Designing a minibinder against Mycobacterium tuberculosis Rv2468c

Target, the uncharacterized protein Rv2468c: MTHRSSRLEVGPVARGDVATIEHAELPPGWVLTTSGRISGVTEPGELSVHYPFPIADLVALDDALTYSSRACQVRFAIYLGDLGRDTAARAREILGKVPTPDNAVLLAVSPNQCAIEVVYGSQVRGRGAESAAPLGVAAASSAFEQGELVDGLISAIRVLSAGIAPG

Starting binder: SEDELYEIVVYEKDGKKILRIQPKDPEEAKKKKISKKEKEELFKEANEIAKELLKEYGKVDLLMPAEDDGFIIDFIFSN

All structures and binding effects here are computed predictions, not measurements.

1. Q: Will E45L and L53E, both in the binder's second helix, let it engage the target more strongly?

A: No, about as strongly, by prediction. Neither position holds a lasting contact with the target before or after mutation. The binder repositions, and its A46 and N47 gain hydrogen bonds to target Y51, without net benefit. The starting binder remains the parent sequence, the one that is mutated next and used for comparison.

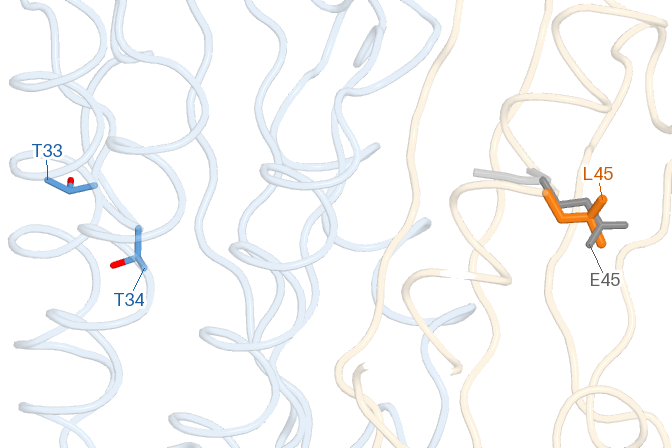
E45L is shown with target T33 and T34, with the old side chain gray, the new one orange and target residues blue. Dashes in these pictures mark polar contacts in a single prediction; a bond that most other predictions lack is treated as absent in the text.

2. Q: Good or bad for binding: V9I in the first strand with E56N in the second helix?

A: Neither good nor bad, as modelled. Old and new side chains alike lack stable partners on the target. A salt bridge appears elsewhere, between binder E67 and target R70, but the design offers no advantage and the parent sequence stays.

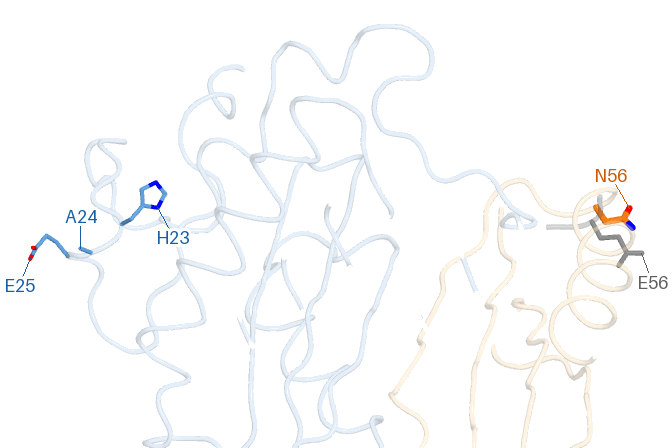
E56N is shown with target H23, A24 and E25.

3. Q: In what direction, if any, would K16E in the second strand and K51Y in the second helix move binding?

A: Downward, by prediction. K16E removes a positive charge near target R90, and the new tyrosine rests against target P52. Both look helpful, yet the binder moves and its E40 leaves target V59. The contacts do not clearly explain the decline, and both mutations are dropped.

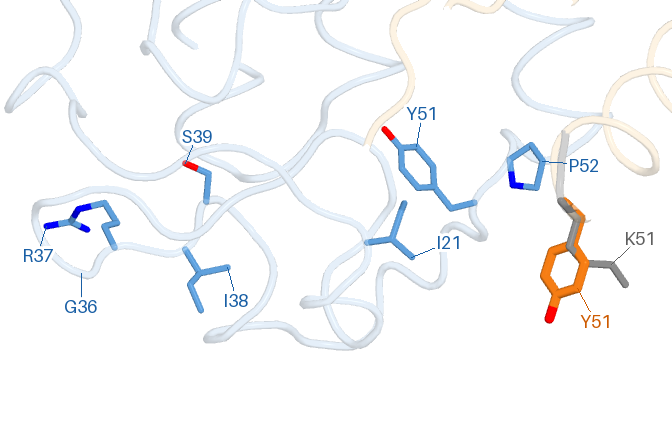
Binder K51Y is shown with target residues including I21, R37, Y51 and P52.

4. Q: Do Y11I and K17E, in the first and second strands, leave binding unchanged?

A: No, predicted binding goes up. Neither position consistently touches the target in either design. The binder settles differently, which suggests an indirect effect, but no contact explains the gain and neither mutation can be credited alone. This design becomes the parent sequence.

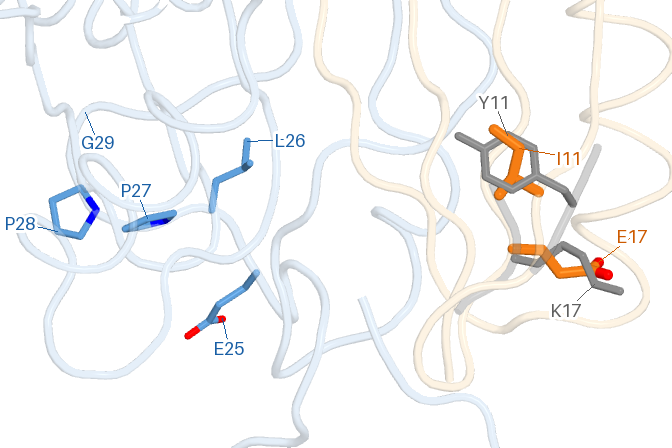
Y11I and K17E are shown with the target segment from E25 to G29.

5. Q: Will E40V and L54I, in the second helix, let the binder engage the target more strongly?

A: No, about as strongly in the model. Binder E40 lies against target V59, whereas the shorter valine only grazes I55 and V59. Binder position 54 trades target Y51 for H50. Contacts are redistributed, and neither mutation is kept.

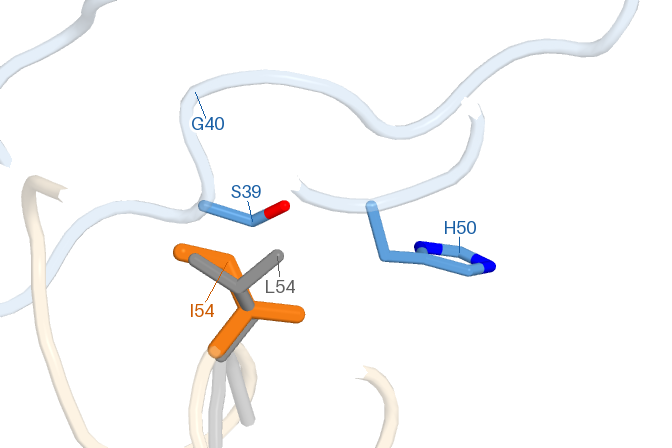
L54I is shown with target S39, G40 and H50, with the old binder overlaid on the new pose.

6. Q: Good or bad for binding: F43D in the second helix?

A: Neither, according to the prediction. The phenylalanine covers L58, V59 and D62 on a target helix; aspartate instead meets target I55 and hydrogen-bonds to its backbone. The binder moves, and its K36 and K39 lose their salt bridges. New contacts may compensate, so the ring appears replaceable. The parent sequence stays.

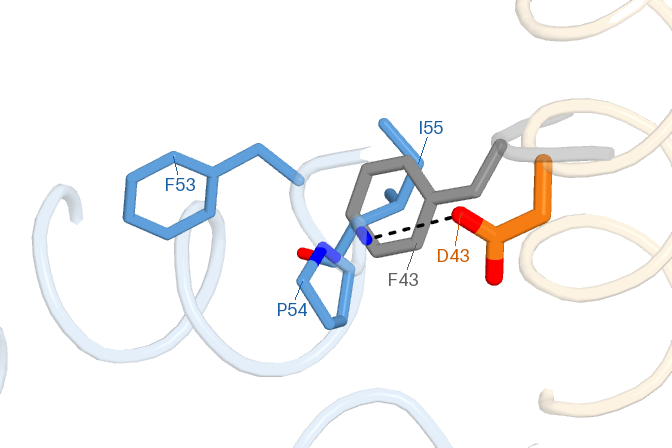
F43D is shown with target F53, P54 and I55, with the old binder overlaid on the new pose.

7. Q: Which way, if any, would F43L and the loop mutation D68W move binding?

A: Downward, as computed. Leucine keeps target L58 and adds I55 but gives up V59 and D62. Binder D68 only brushes target R75, while tryptophan lies against S69, Q73 and V74. That extra contact does not yield a better design, though the two mutations' effects cannot be separated. Both are discarded.

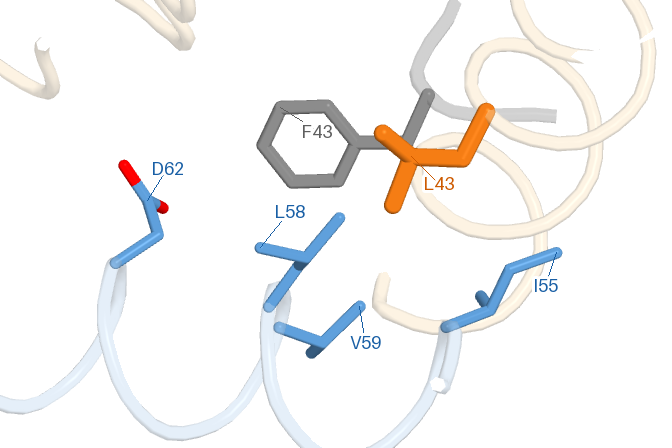
F43L is shown with target I55, L58, V59 and D62.

8. Q: Do N47E in the second helix and M64L in the third strand leave binding unchanged?

A: Yes, predicted binding is essentially unchanged. Glutamate retains target I55 and adds L47 and Y51. Leucine loses the methionine's reach to target L58 and D62 but preserves contact with L61 and L65 and the backbone hydrogen bond to I78. Gains and losses may cancel, and the parent sequence stands.

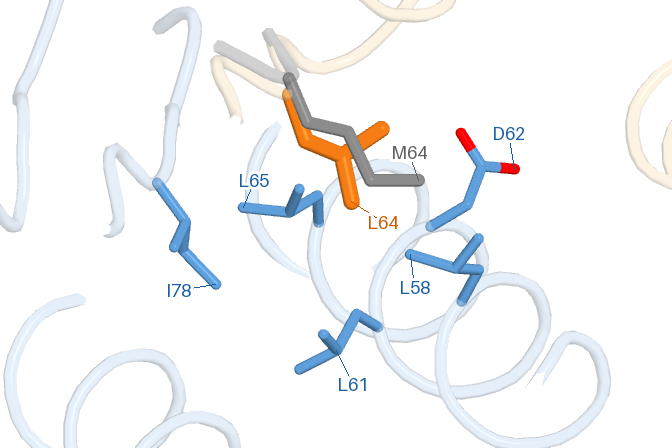
M64L is shown with target L58, L61, D62, L65 and I78.

9. Q: Will N47A let the binder engage the target more strongly?

A: No, far less strongly, by prediction. Binder position 47 leaves target I55 for I21 and Y51 as the binder changes position. Binder K44, D61 and L62 also lose interactions with target I55, Y79 and F53, respectively. Since glutamate is tolerated in design 8, a larger, polar side chain here may help seat the helix. N47 is retained.

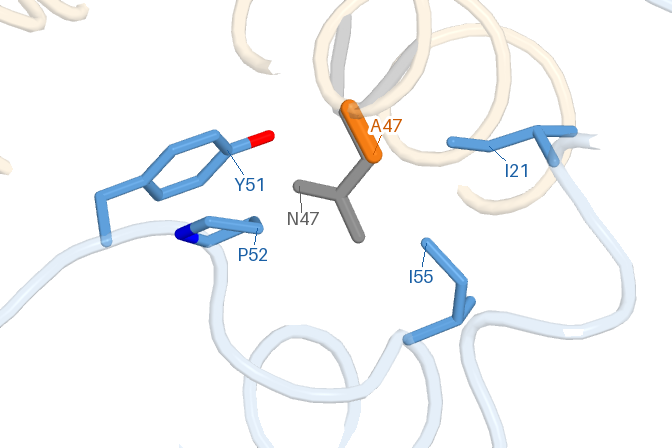
N47A is shown with target I21, Y51, P52 and I55, with the old binder overlaid on the new pose.

10. Q: Good or bad for binding: M64W?

A: Bad, in the model. Tryptophan touches the same target residues as methionine, L58, L61, D62 and L65, and keeps the backbone bond to I78. Along the strand, however, binder V60 loses target Y51 and binder D61 loses its hydrogen bond to target Y79. The rigid, bulky ring may disturb how the strand sits. M64 stays.

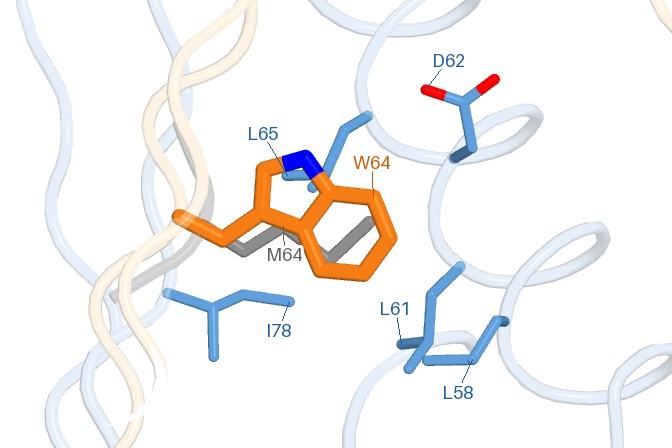
M64W is shown with target L58, L61, D62, L65 and I78.

11. Q: In what direction, if any, would F43W together with M64W move binding?

A: Downward, as predicted. Both tryptophans keep their predecessors' partners, but the binder is displaced and its third strand loses interactions with target F53, Y79 and I94. M64W is unfavorable alone, and enlarging binder position 43 does not rescue it. Neither is carried forward.

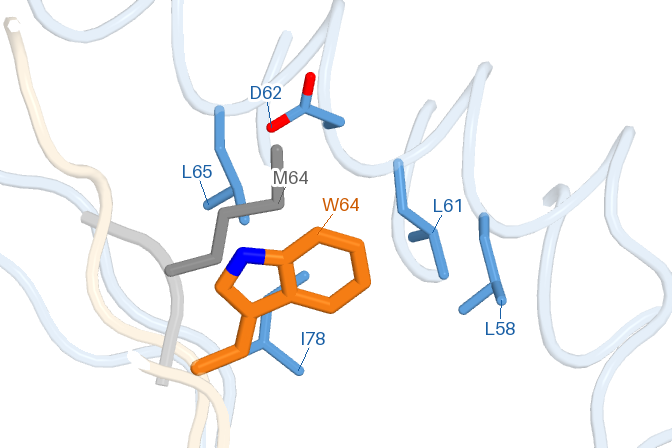
M64W in the double mutant is shown with target L58, L61, D62, L65 and I78.

12. Q: Does K39H, in the second helix, combined with M64Y leave binding unchanged?

A: No, predicted binding goes down sharply. Histidine touches target V59 but loses the lysine's salt bridge to D62. Tyrosine hydrogen-bonds to target D62 while giving up L58 and L61, and the binder reorients. Losing both charge pairing and hydrophobic contact plausibly explains the drop. The parent sequence stays.

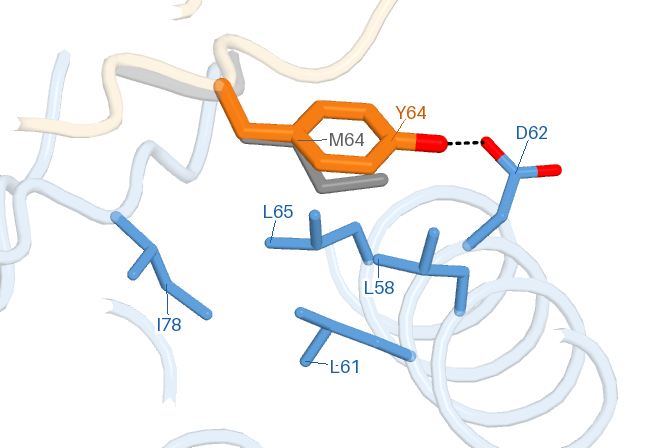
M64Y is shown with target L58, L61, D62, L65 and I78.

13. Q: Will K39H with L54Y let the binder engage the target more strongly?

A: No, far less strongly, as modelled. The tyrosine contacts target Y51 just as the leucine does. The binder moves, and the salt bridges from its positions 39 and 36 to target D62 and D63 disappear. Both K39H designs fare very poorly, suggesting that mostly neutral histidine serves this acidic patch badly, although it is never tested alone. Neither mutation is kept.

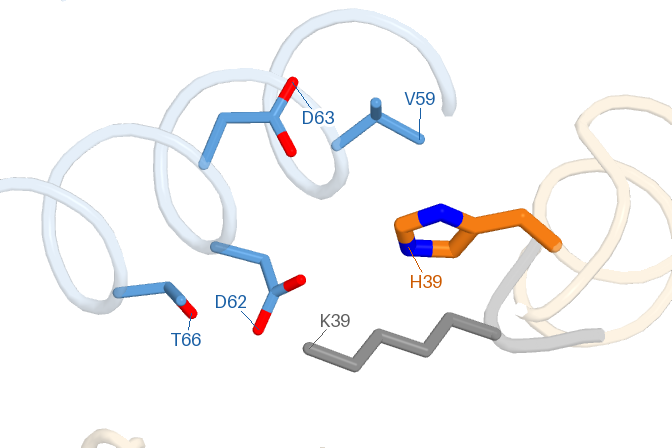
K39H is shown with target V59, D62, D63 and T66.

14. Q: Good or bad for binding: A50V in the second helix?

A: Good, though the predicted gain is slight. Alanine has no lasting partner, whereas valine reaches target P52, and binder L62 picks up target Y51. The added methyl groups probably fill a little space beside this target loop. A50V joins the parent sequence.

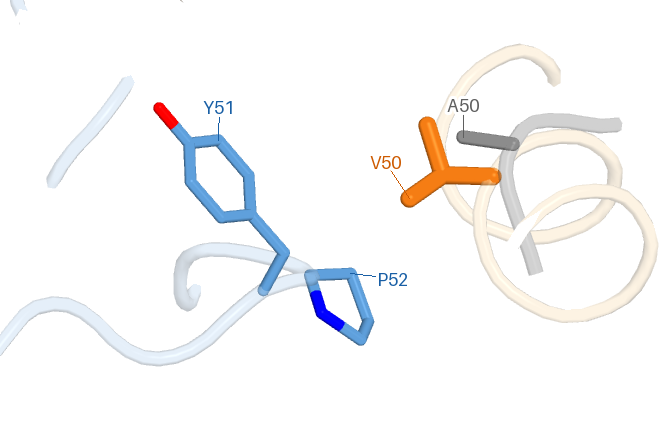
A50V is shown with target Y51 and P52.

15. Q: Which way, if any, would M64V and P65F, in the third strand, move binding?

A: No direction; predicted binding stays about put. Valine keeps target L65 and the backbone bond to I78 but loses L61 and D62. Phenylalanine adds target R75, A77 and V98 to the proline's contact with P99. One change may offset the other, and the pair is set aside.

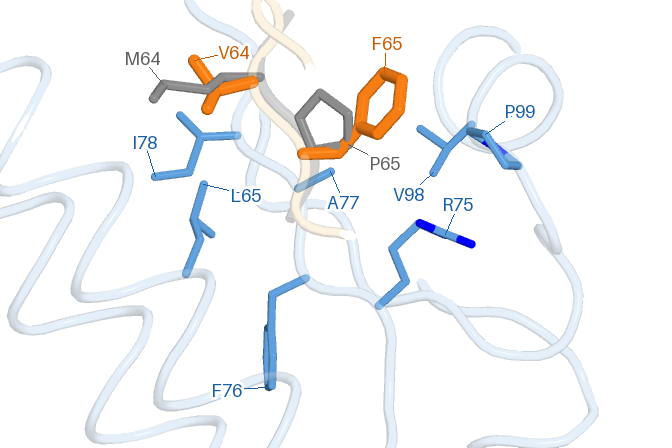
M64V and P65F are shown with target residues including L65, R75, I78, V98 and P99.

16. Q: Do K51E in the second helix and L63F in the third strand leave binding unchanged?

A: Yes, about unchanged in the model. Glutamate only skims target P52, on which the lysine rests. Phenylalanine keeps target Y79 and extends to I94, K97 and V98. The broader coverage brings no net gain in this pairing, so the parent sequence stands.

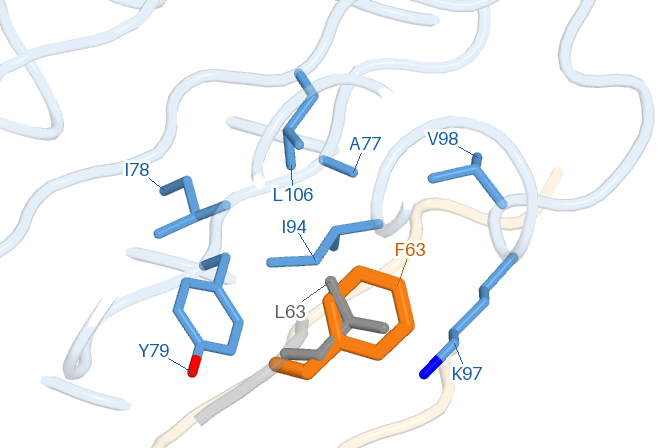
L63F is shown with target residues including Y79, I94, K97 and V98.

17. Q: Will E45K in the second helix and E67G in the third strand let the binder engage the target more strongly?

A: Yes, slightly more strongly, by prediction. Binder position 45 has no stable partner, and position 67 makes only glancing contact before and after. As the binder resettles, its K39 gains a salt bridge to target D63 and its L62 meets target L80. The benefit may be indirect, perhaps from reduced negative charge. Both mutations enter the parent sequence.

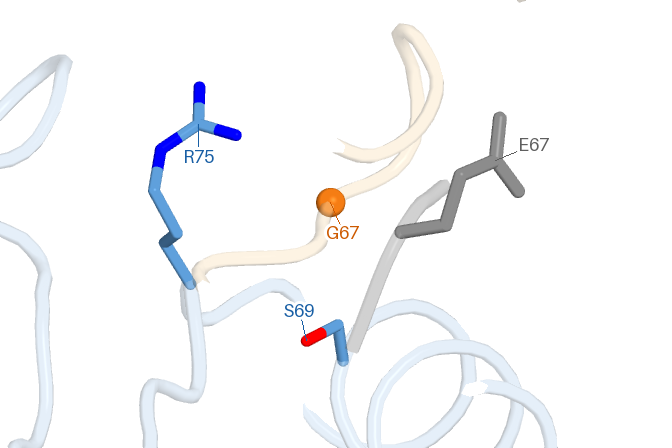
E67G is shown with target S69 and R75, with the old binder overlaid on the new pose.

18. Q: Good or bad for binding: E40M in the second helix with A66V in the third strand?

A: Neither good nor bad, as computed. Methionine touches target I55 as the glutamate does. Valine adds target T66 while preserving contact with L65 and hydrogen bonds to S69 and F76. The binder moves, exchanging other contacts without net benefit, and neither mutation is kept.

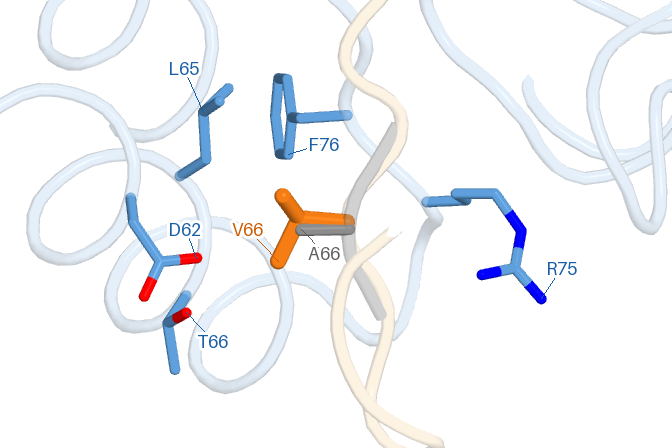
A66V is shown with target residues including L65, T66 and F76, with the old binder overlaid on the new pose.

The best overall is design 17, carrying Y11I, K17E, E45K, A50V and E67G. It is predicted to bind far better than the starting binder, and its interface is modelled with confidence.

Final binder: SEDELYEIVVIEKDGKEILRIQPKDPEEAKKKKISKKEKEELFKKANEIVKELLKEYGKVDLLMPAGDDGFIIDFIFSN

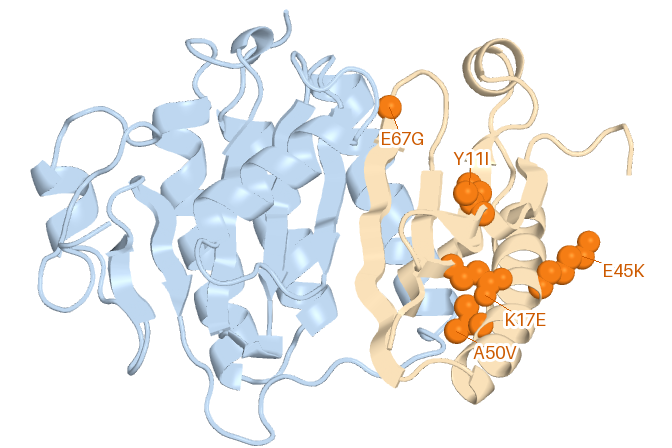
The final complex is shown with the target pale blue, the binder pale orange and side chains that differ from the start as orange spheres.

The predictions favor a binder whose third strand pairs with a target strand, through backbone hydrogen bonds from binder L62, M64 and A66 to target L80, I78 and F76. Binder D61 adds a hydrogen bond to target Y79. Binder position 64 suits a nonaromatic hydrophobic side chain facing target L58, L61 and L65: methionine reaches all of them, while leucine and valine are tolerated in paired mutations.

On the binder's second helix, they favor lysine at 39 beside target D62 and D63, a polar residue such as asparagine at 47, and a small hydrophobe such as valine at 50 against target P52. Binder F43 covers target I55, L58 and V59 but appears replaceable. The pairs Y11I with K17E and E45K with E67G also help predicted binding, despite making little or no direct contact.

The predictions argue against alanine at binder position 47, bulky aromatics at 64 and, less certainly, histidine at 39. Larger side chains at binder positions 63, 65, 66 and 68 touch more of the target, but none improves predicted binding in the combinations tried.